# An antibody interface with a TrmB family transcriptional regulator

The target is a TrmB family transcriptional regulator from Enterobacteriaceae: MKFKQVREEMTDVAVSMEYVMRGYYWLSLDDLADACCRSKVEIEFILEQMICFGMAHRDKWGRYSLTPAYRNYQDAA

The starting antibody Fv, with each chain numbered sequentially: VH: QVQLVQSGAEVKKPGASVKVSCKAFGYTFSPYIIHWVRQAPGQGLEWVGWILFKNGITRYAQKFQGRVTMTRDTSISTAYMELSRLRSDDTAVYYCARRDFPDSKQNFEYWGQGTMVTVSS VL: DIQMTQSPSSVSASVGDRVTIACQASQSIDVYVNWYQQRPGKAPQLLIYKEDNLSSGVPSRFSGSGSGTDFTLTINSLQPEDFATYYCQQHFNLILTFGGGTKLEIK

Predicted structure:
């Protein structure tokens, strides 16, 4: 599934989280939940979906970032 | 290119509020974070917080929780920072900054010219 | 919050000198440090991001190094335009913090 198709189906919360992540290298689940004013359960669910589609990834400390591929998709548009 | 232009200097008495504006030129809509950073005379840089321009989500440094409010008006590409219950130690230059991130050769950072806020009796 | 401690607070140097500025984080921030240059009366400008990457238009005489808690900004062959104040800034987590600054003065 292409990034465009997934992005068109993203909720307002998921889009907001993406834009917060664009301002950072890595953010913890706690930081993302805090920034988005949502529960960790809801945020973790969205992040796992984004990871599944290659839009986000996790470091060895459990922090999240957008993948280079997805960051470059937005810049190239 | 992108230019951030801030409102003019303000002189306030203790207990008052101040609202500083930051207008973006050369870029009519930004989905990015706008940071606010202050610098007291002769002192270092201090992060105040940020606003996500697209939807108005904010995050503030703990020191400013309860006294700062950041807003934006997307129709005029303008972000605002309001600081209430001013004290003399709020005297500083207040900067807005926008950062395009990360890991890109096009990773640019843009700063406003600063707004001096003076709080005195 | 992650504290950033800069040293020295000021340094005097001559054109052509090599200058190093140190920054220490209160916990590991891996490589997620930025460096800013601020000329008197001007807004800060991004100099280096993510430890060792030069921002667009920054001359190659500037370099960054370090990881974990200890970071260094180096200026090789100082030029007249380099006399300014330099700040490190961590971007490891949601809350951003700056070092106290290092003022570089002409000798």

All structures and mutation effects here are computational predictions, evaluated at the binding interface rather than measured.

## The loops around target Y25

The first candidate combines heavy-chain F101->D and P102->D in CDR-H3, and predicted affinity decreases sharply. In the starting design, heavy-chain F101 rests against target G23 and Y25, while P102 only grazes target R71. The mutant cannot be placed reliably on the target. Replacing nonpolar side chains with adjacent carboxylates, which are costly to withdraw from water, may be responsible, but the mutations cannot be judged separately. The starting design remains the incumbent, the best design so far.

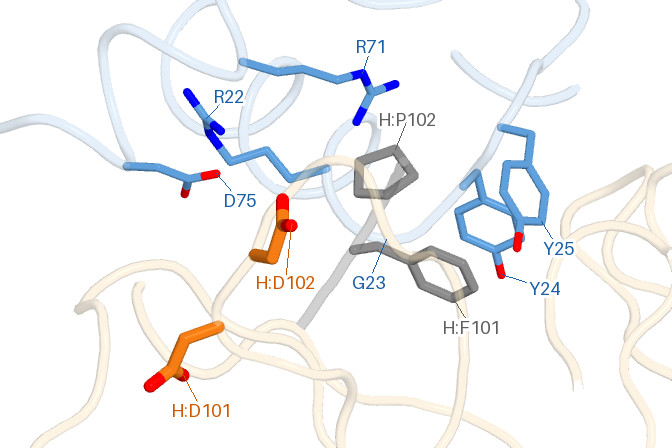
Heavy-chain F101->D and P102->D overlaid on the earlier pose near target G23, Y25 and R71, with old side chains gray, new ones orange and target residues blue. These views use one predicted model apiece and draw its polar contacts as dashes; the text follows the consensus of the predictions, so the two can differ.

Light-chain H91->Y, in CDR-L3, is predicted to be strongly deleterious. The histidine hydrogen-bonds to the backbone of target G23 and lies against target Y24 and Y25. With tyrosine, no dependable binding arrangement emerges. Its longer side chain probably cannot fit the same space while preserving that bond, and histidine stays.

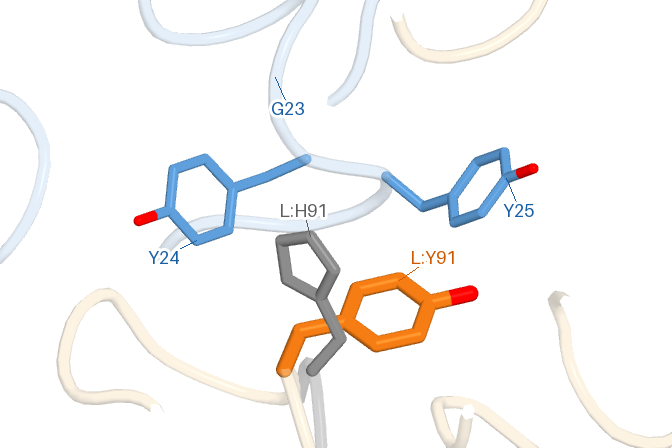
Light-chain H91->Y beside target G23, Y24 and Y25.

Pairing heavy-chain I57->E in CDR-H2 with light-chain Y32->F in CDR-L1 gives much lower predicted affinity. Heavy-chain I57 merely skims target S16 and A35, whereas light-chain Y32 lies against target Y25 and W26 and hydrogen-bonds to the latter. The mutant's placement is uncertain. Either the missing tyrosine hydroxyl or the new charge could matter, and neither mutation is kept.

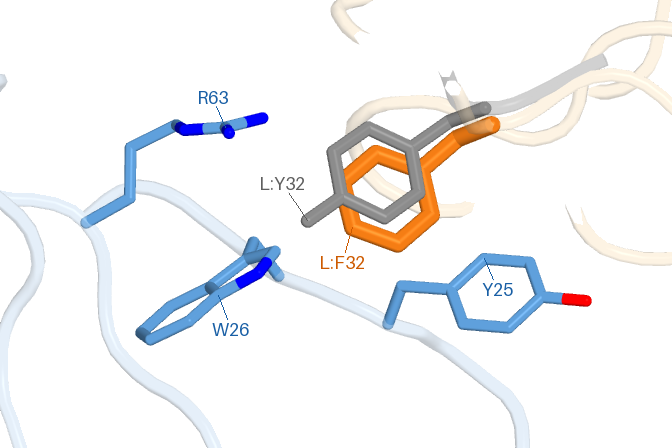
Light-chain Y32->F overlaid on the earlier pose, with target Y25, W26 and R63.

## Target D12 and R63

With heavy-chain K54->Y in CDR-H2 and light-chain D30->E in CDR-L1, predicted affinity increases. The lysine contacts only target Y19; tyrosine extends along the target helix, touching D12, V15, S16 and Y19 and hydrogen-bonding to D12. On the light chain, an aspartate that brushes target W61 gives way to a longer glutamate that forms a salt bridge with target R63.

Elsewhere, heavy-chain N55 loses its hydrogen bond to target S16, and light-chain F92 its packing against target R63. The gains appear to outweigh these losses, although neither mutation can claim the credit alone. Both enter the incumbent.

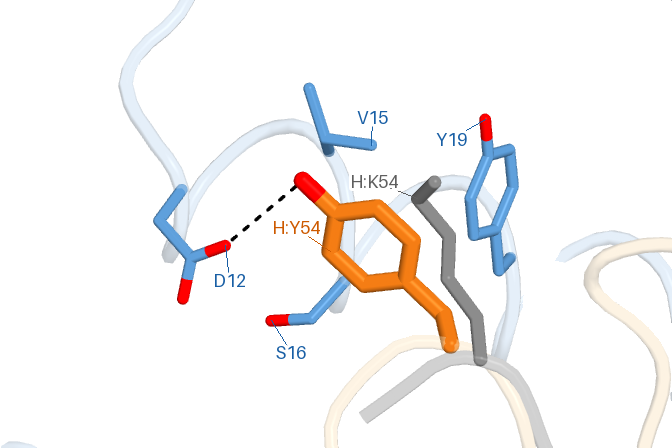
Heavy-chain K54->Y alongside target D12, V15, S16 and Y19.

## CDR-H3 and CDR-L3 at the target's aromatic loop

Heavy-chain D103->E, in CDR-H3, is predicted to be neutral. Both acidic side chains lean on target Y25, so the extra methylene preserves the charge and finds no new partner. The incumbent keeps aspartate.

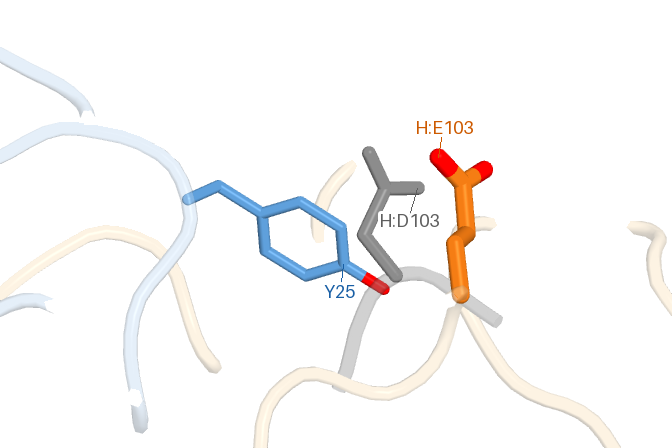
Heavy-chain D103->E next to target Y25.

The next candidate carries heavy-chain P102->S and light-chain E30->Q, and its predicted affinity is lower. In the current incumbent, the proline sits against target G23, Y24 and Y25; serine has only marginal contact with target R71. The uncharged glutamine meets target W61 but gives up the salt bridge to target R63.

Heavy-chain R59 gains contacts with target D34 and A35, while heavy-chain W50 loses target V20. Lost packing and lost charge pairing are both plausible causes, and the candidate is set aside.

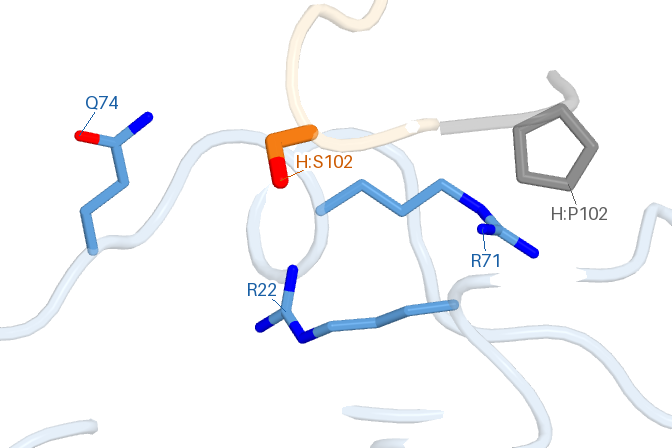
Heavy-chain P102->S near target R22, R71 and Q74, with the old binder overlaid on the new pose.

Heavy-chain P102->G together with light-chain L94->M, in CDR-L3, is predicted to be deleterious. Glycine has no side chain to replace proline against target G23, Y24 and Y25, and scarcely reaches target R71. Methionine preserves leucine's contacts with target Y24, L27, D31 and A35 and the backbone hydrogen bond to Y24, but loses the one to D31.

Heavy-chain N55 also regains its bond to target S16, while heavy-chain Y54 stops packing against target D12. The recurring loss at heavy-chain position 102 suggests that its nonpolar surface matters, though neither of these candidates isolates it. The incumbent stands.

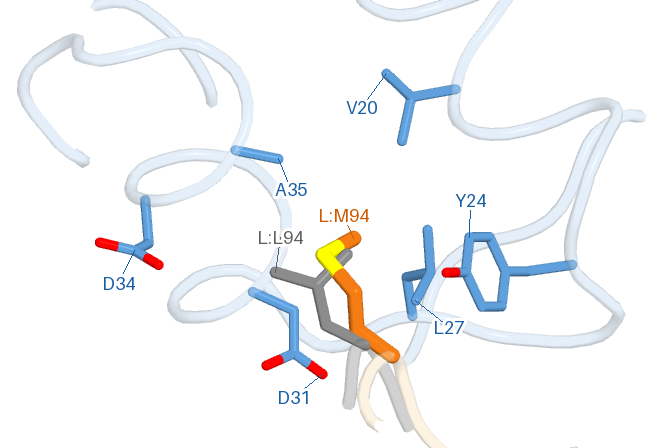
Light-chain L94->M among target Y24, L27, D31 and A35.

Heavy-chain R99->Q, in CDR-H3, leaves predicted affinity essentially unchanged. Arginine hydrogen-bonds to target Y25, whereas glutamine only brushes target G23. The bond may contribute little overall, as can happen when polar groups interact equally well with water. Arginine is retained.

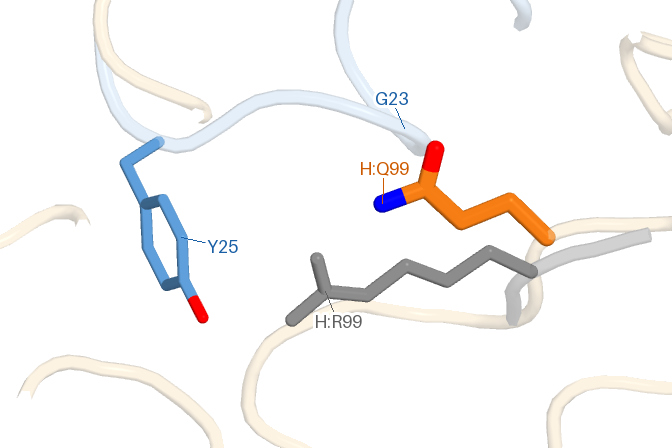
Heavy-chain R99->Q with target G23 and Y25.

## CDR-H2 and CDR-L2

Combining heavy-chain L52->G in CDR-H2 with light-chain Y49->T in the framework lowers predicted affinity greatly. The leucine covers S16 and Y19 on the target helix, while the tyrosine makes slight contact with target Y25. No reliable complex is obtained for the mutant. Removing leucine could leave a gap and loosen the loop, but the framework change might also disturb support for nearby residues. Both are discarded.

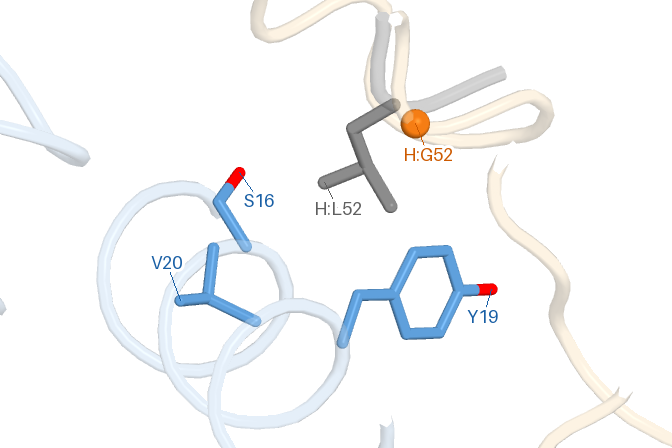
Heavy-chain L52->G facing target S16, Y19 and V20.

For light-chain K50->M, in CDR-L2, predicted affinity decreases. Both side chains contact target Y25, so the local packing does not explain the result. Farther away, light-chain H91 loses its hydrogen bond to target G23, heavy-chain P102 loses target Y25, and heavy-chain W50 loses target V20. New contacts from heavy-chain Y32 to target Y19 and R22, and from heavy-chain I57 to target C36, apparently do not compensate. Lysine stays.

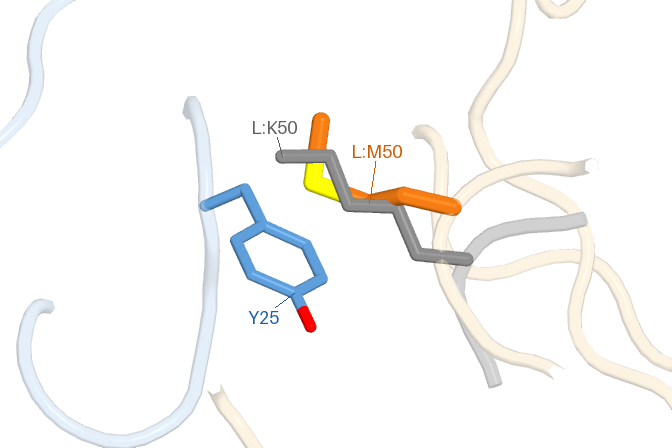
Light-chain K50->M beside target Y25.

## The target segment from R22 to L27

Heavy-chain P102->V is predicted to be beneficial. Valine maintains proline's packing against target G23, Y24 and Y25 and adds a hydrogen bond between its own backbone and that of target R22. Unlike proline, valine has a backbone NH and no ring restricting the chain. A reasonable inference is that it permits the bond while still supplying a compact nonpolar side chain, which serine and glycine lack. This candidate becomes the incumbent.

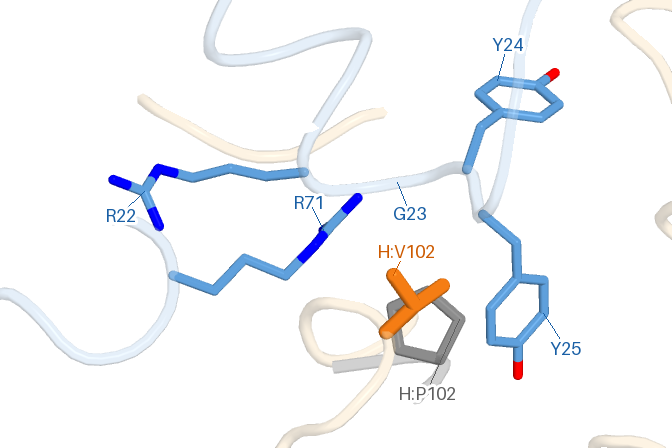
Heavy-chain P102->V with target R22, G23, Y24, Y25 and R71.

A candidate with heavy-chain S30->I in CDR-H1 and light-chain Y32->I has far lower predicted affinity. The serine hardly engages target Y19, but the tyrosine supplies aromatic packing against target Y25 and W26 and a hydrogen bond to W26. How the mutant would sit is unresolved, and it is dropped. Both replacements of light-chain Y32 accompany large losses, suggesting that tyrosine matters here, although each comes with another mutation.

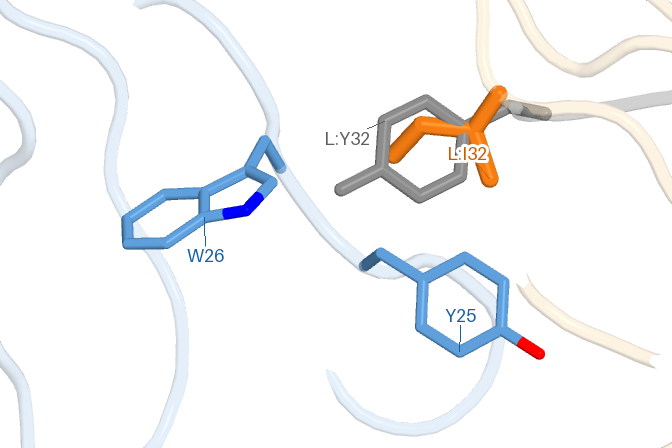
Light-chain Y32->I next to target Y25 and W26.

Light-chain L94->I makes little difference to predicted affinity. Isoleucine keeps the backbone hydrogen bond to target Y24 and the contacts with target Y24, L27 and D31. Contact with target A35 disappears, while light-chain F92 again meets target R63. The site seems to tolerate either branching pattern, and leucine remains in the incumbent.

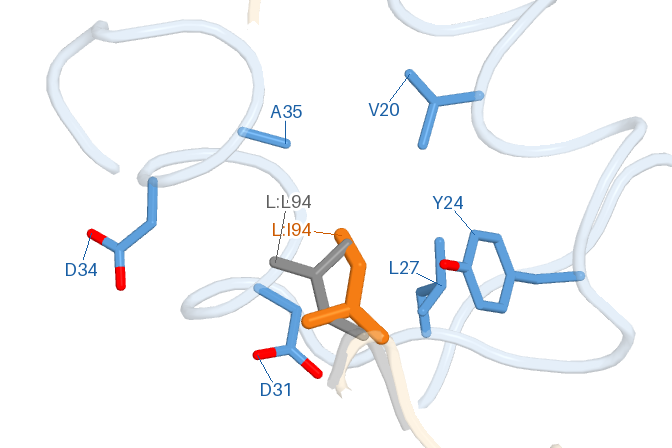
Light-chain L94->I amid target Y24, L27, D31 and A35.

## CDR-H3 near target R22 and R71

Heavy-chain V102->Q is predicted to be highly deleterious. Glutamine loses valine's backbone bond to target R22 and its packing against target G23, Y24 and Y25, making only a glancing contact with target R71. Heavy-chain F101 takes up a backbone bond to target R22, and heavy-chain I33 and I57 gain target V20 and C36, respectively, without rescuing the candidate. This single mutation supports the inference that a long polar side chain suits the site poorly. Valine stays.

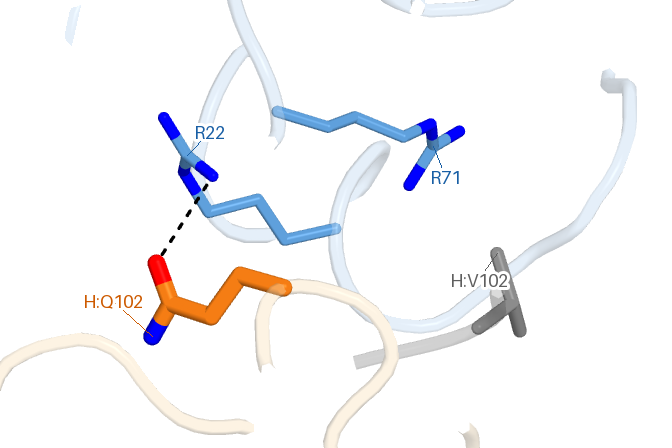
Heavy-chain V102->Q near target R22 and R71, with the old binder overlaid on the new pose.

With heavy-chain F101->N, predicted affinity is higher. In the incumbent, phenylalanine rests against target R22; asparagine instead hydrogen-bonds to the backbone of target R71. Elsewhere, heavy-chain Y32 gains contact with target Y19, heavy-chain D103 settles against target Y25, and light-chain N34 hydrogen-bonds to that same Y25. The small neutral amide may both satisfy the target backbone and allow neighboring loops to fit more closely. The mutation is carried forward.

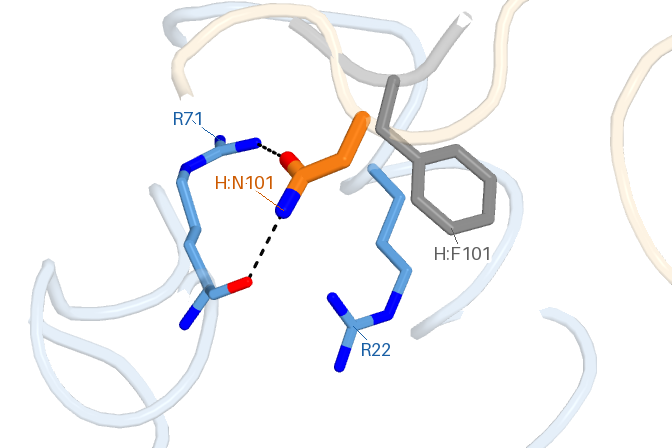
Heavy-chain F101->N with target R22 and R71.

## The heavy-chain loops and the target helices

Heavy-chain I57->N is neutral in the prediction. Isoleucine lies at the fringe of target V20, A35 and C36, and asparagine is similarly peripheral to target A35, C36 and C37. Heavy-chain R59 gains packing against target D34 as heavy-chain W50 loses target V20. Neither side chain at position 57 seems to contribute much, and the incumbent is unchanged.

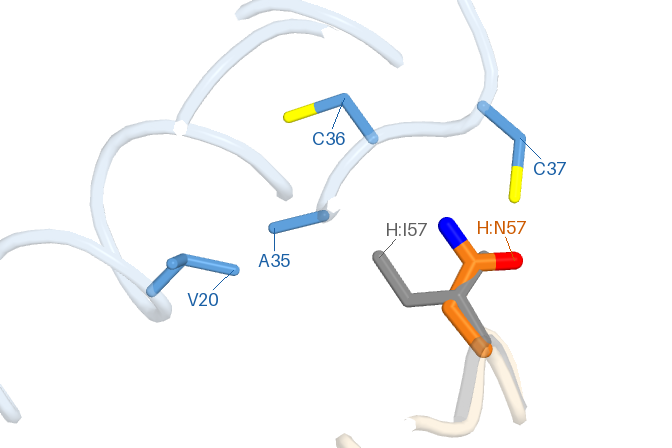
Heavy-chain I57->N near target V20, A35, C36 and C37.

When heavy-chain Y54->R is combined with heavy-chain V102->T, predicted affinity decreases steeply. Tyrosine's hydrogen bond to target D12 becomes a salt bridge, and its packing against target D12, V15 and S16 shifts to V15 and Y19. Threonine resembles valine in shape but exchanges a methyl for a hydroxyl; it loses the bond to target R22 and the packing along G23 to Y25, just skimming target R71.

Heavy-chain D103 and light-chain N34 also lose target Y25, and heavy-chain W50 loses target V20, although heavy-chain N55 and I57 gain contacts. Polarity at position 102 would fit the earlier results, but arginine may share responsibility. Neither mutation is kept.

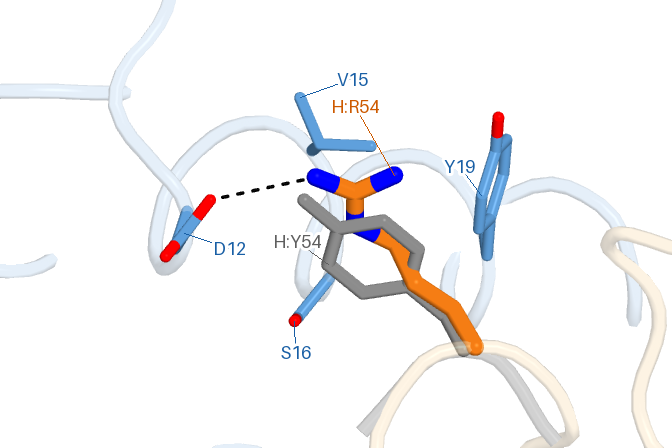
Heavy-chain Y54->R alongside target D12, V15, S16 and Y19.

Heavy-chain K105->P, in CDR-H3, leaves predicted affinity about where it is. Neither residue makes a persistent contact with the target. Heavy-chain N101 gains a hydrogen bond between its backbone and that of target R22, but this brings no clear advantage, so lysine is retained.

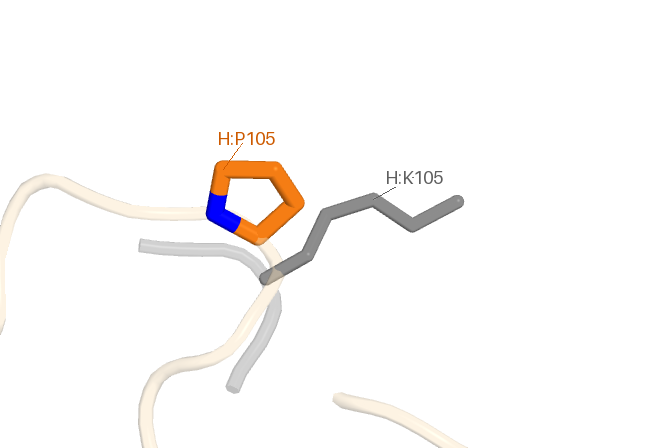
Heavy-chain K105->P, with no target residue close enough to be drawn.

## The interface as a whole

The best design carries heavy-chain K54->Y, F101->N and P102->V with light-chain D30->E. Its predicted affinity is much higher than that of the starting design, and its interface is modelled with confidence.

Its sequence is: VH: QVQLVQSGAEVKKPGASVKVSCKAFGYTFSPYIIHWVRQAPGQGLEWVGWILFYNGITRYAQKFQGRVTMTRDTSISTAYMELSRLRSDDTAVYYCARRDNVDSKQNFEYWGQGTMVTVSS VL: DIQMTQSPSSVSASVGDRVTIACQASQSIEVYVNWYQQRPGKAPQLLIYKEDNLSSGVPSRFSGSGSGTDFTLTINSLQPEDFATYYCQQHFNLILTFGGGTKLEIK

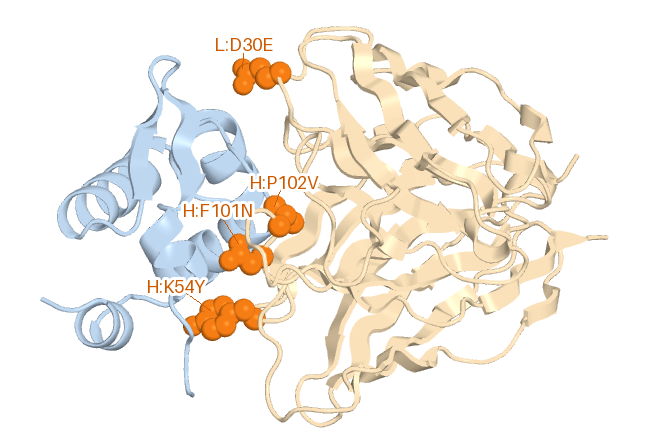
The whole final complex, with the target pale blue, the binder pale orange and side chains that differ from the start as orange spheres.

The predictions favor a binder that closely surrounds the target loop from G23 to L27. Heavy-chain position 102 does best with a compact nonpolar residue, valine, whose backbone also bonds to target R22. Beside it, asparagine at heavy-chain 101 reaches the backbone of target R71. On the light chain, the favored residues are an aromatic hydrogen-bonding tyrosine at 32, lysine at 50, histidine at 91, and a branched hydrophobic leucine or isoleucine at 94.

Around this center, the favored design covers the target helices with aromatic and aliphatic side chains at heavy-chain W50, L52 and Y54. It pairs heavy-chain R59 with target D34 and light-chain E30 with target R63. Support for heavy-chain L52 and Y54 and light-chain E30 and Y32 comes from paired mutations, and for heavy-chain W50 and R59 from modelled contacts alone.

The predictions argue against polar residues or glycine at heavy-chain 102, adjacent aspartates at heavy-chain 101 and 102, tyrosine at light-chain 91 and methionine at light-chain 50. They also suggest caution in replacing light-chain Y32 or heavy-chain L52. New hydrogen bonds and salt bridges look most useful when the packing around target Y24 and Y25 is preserved.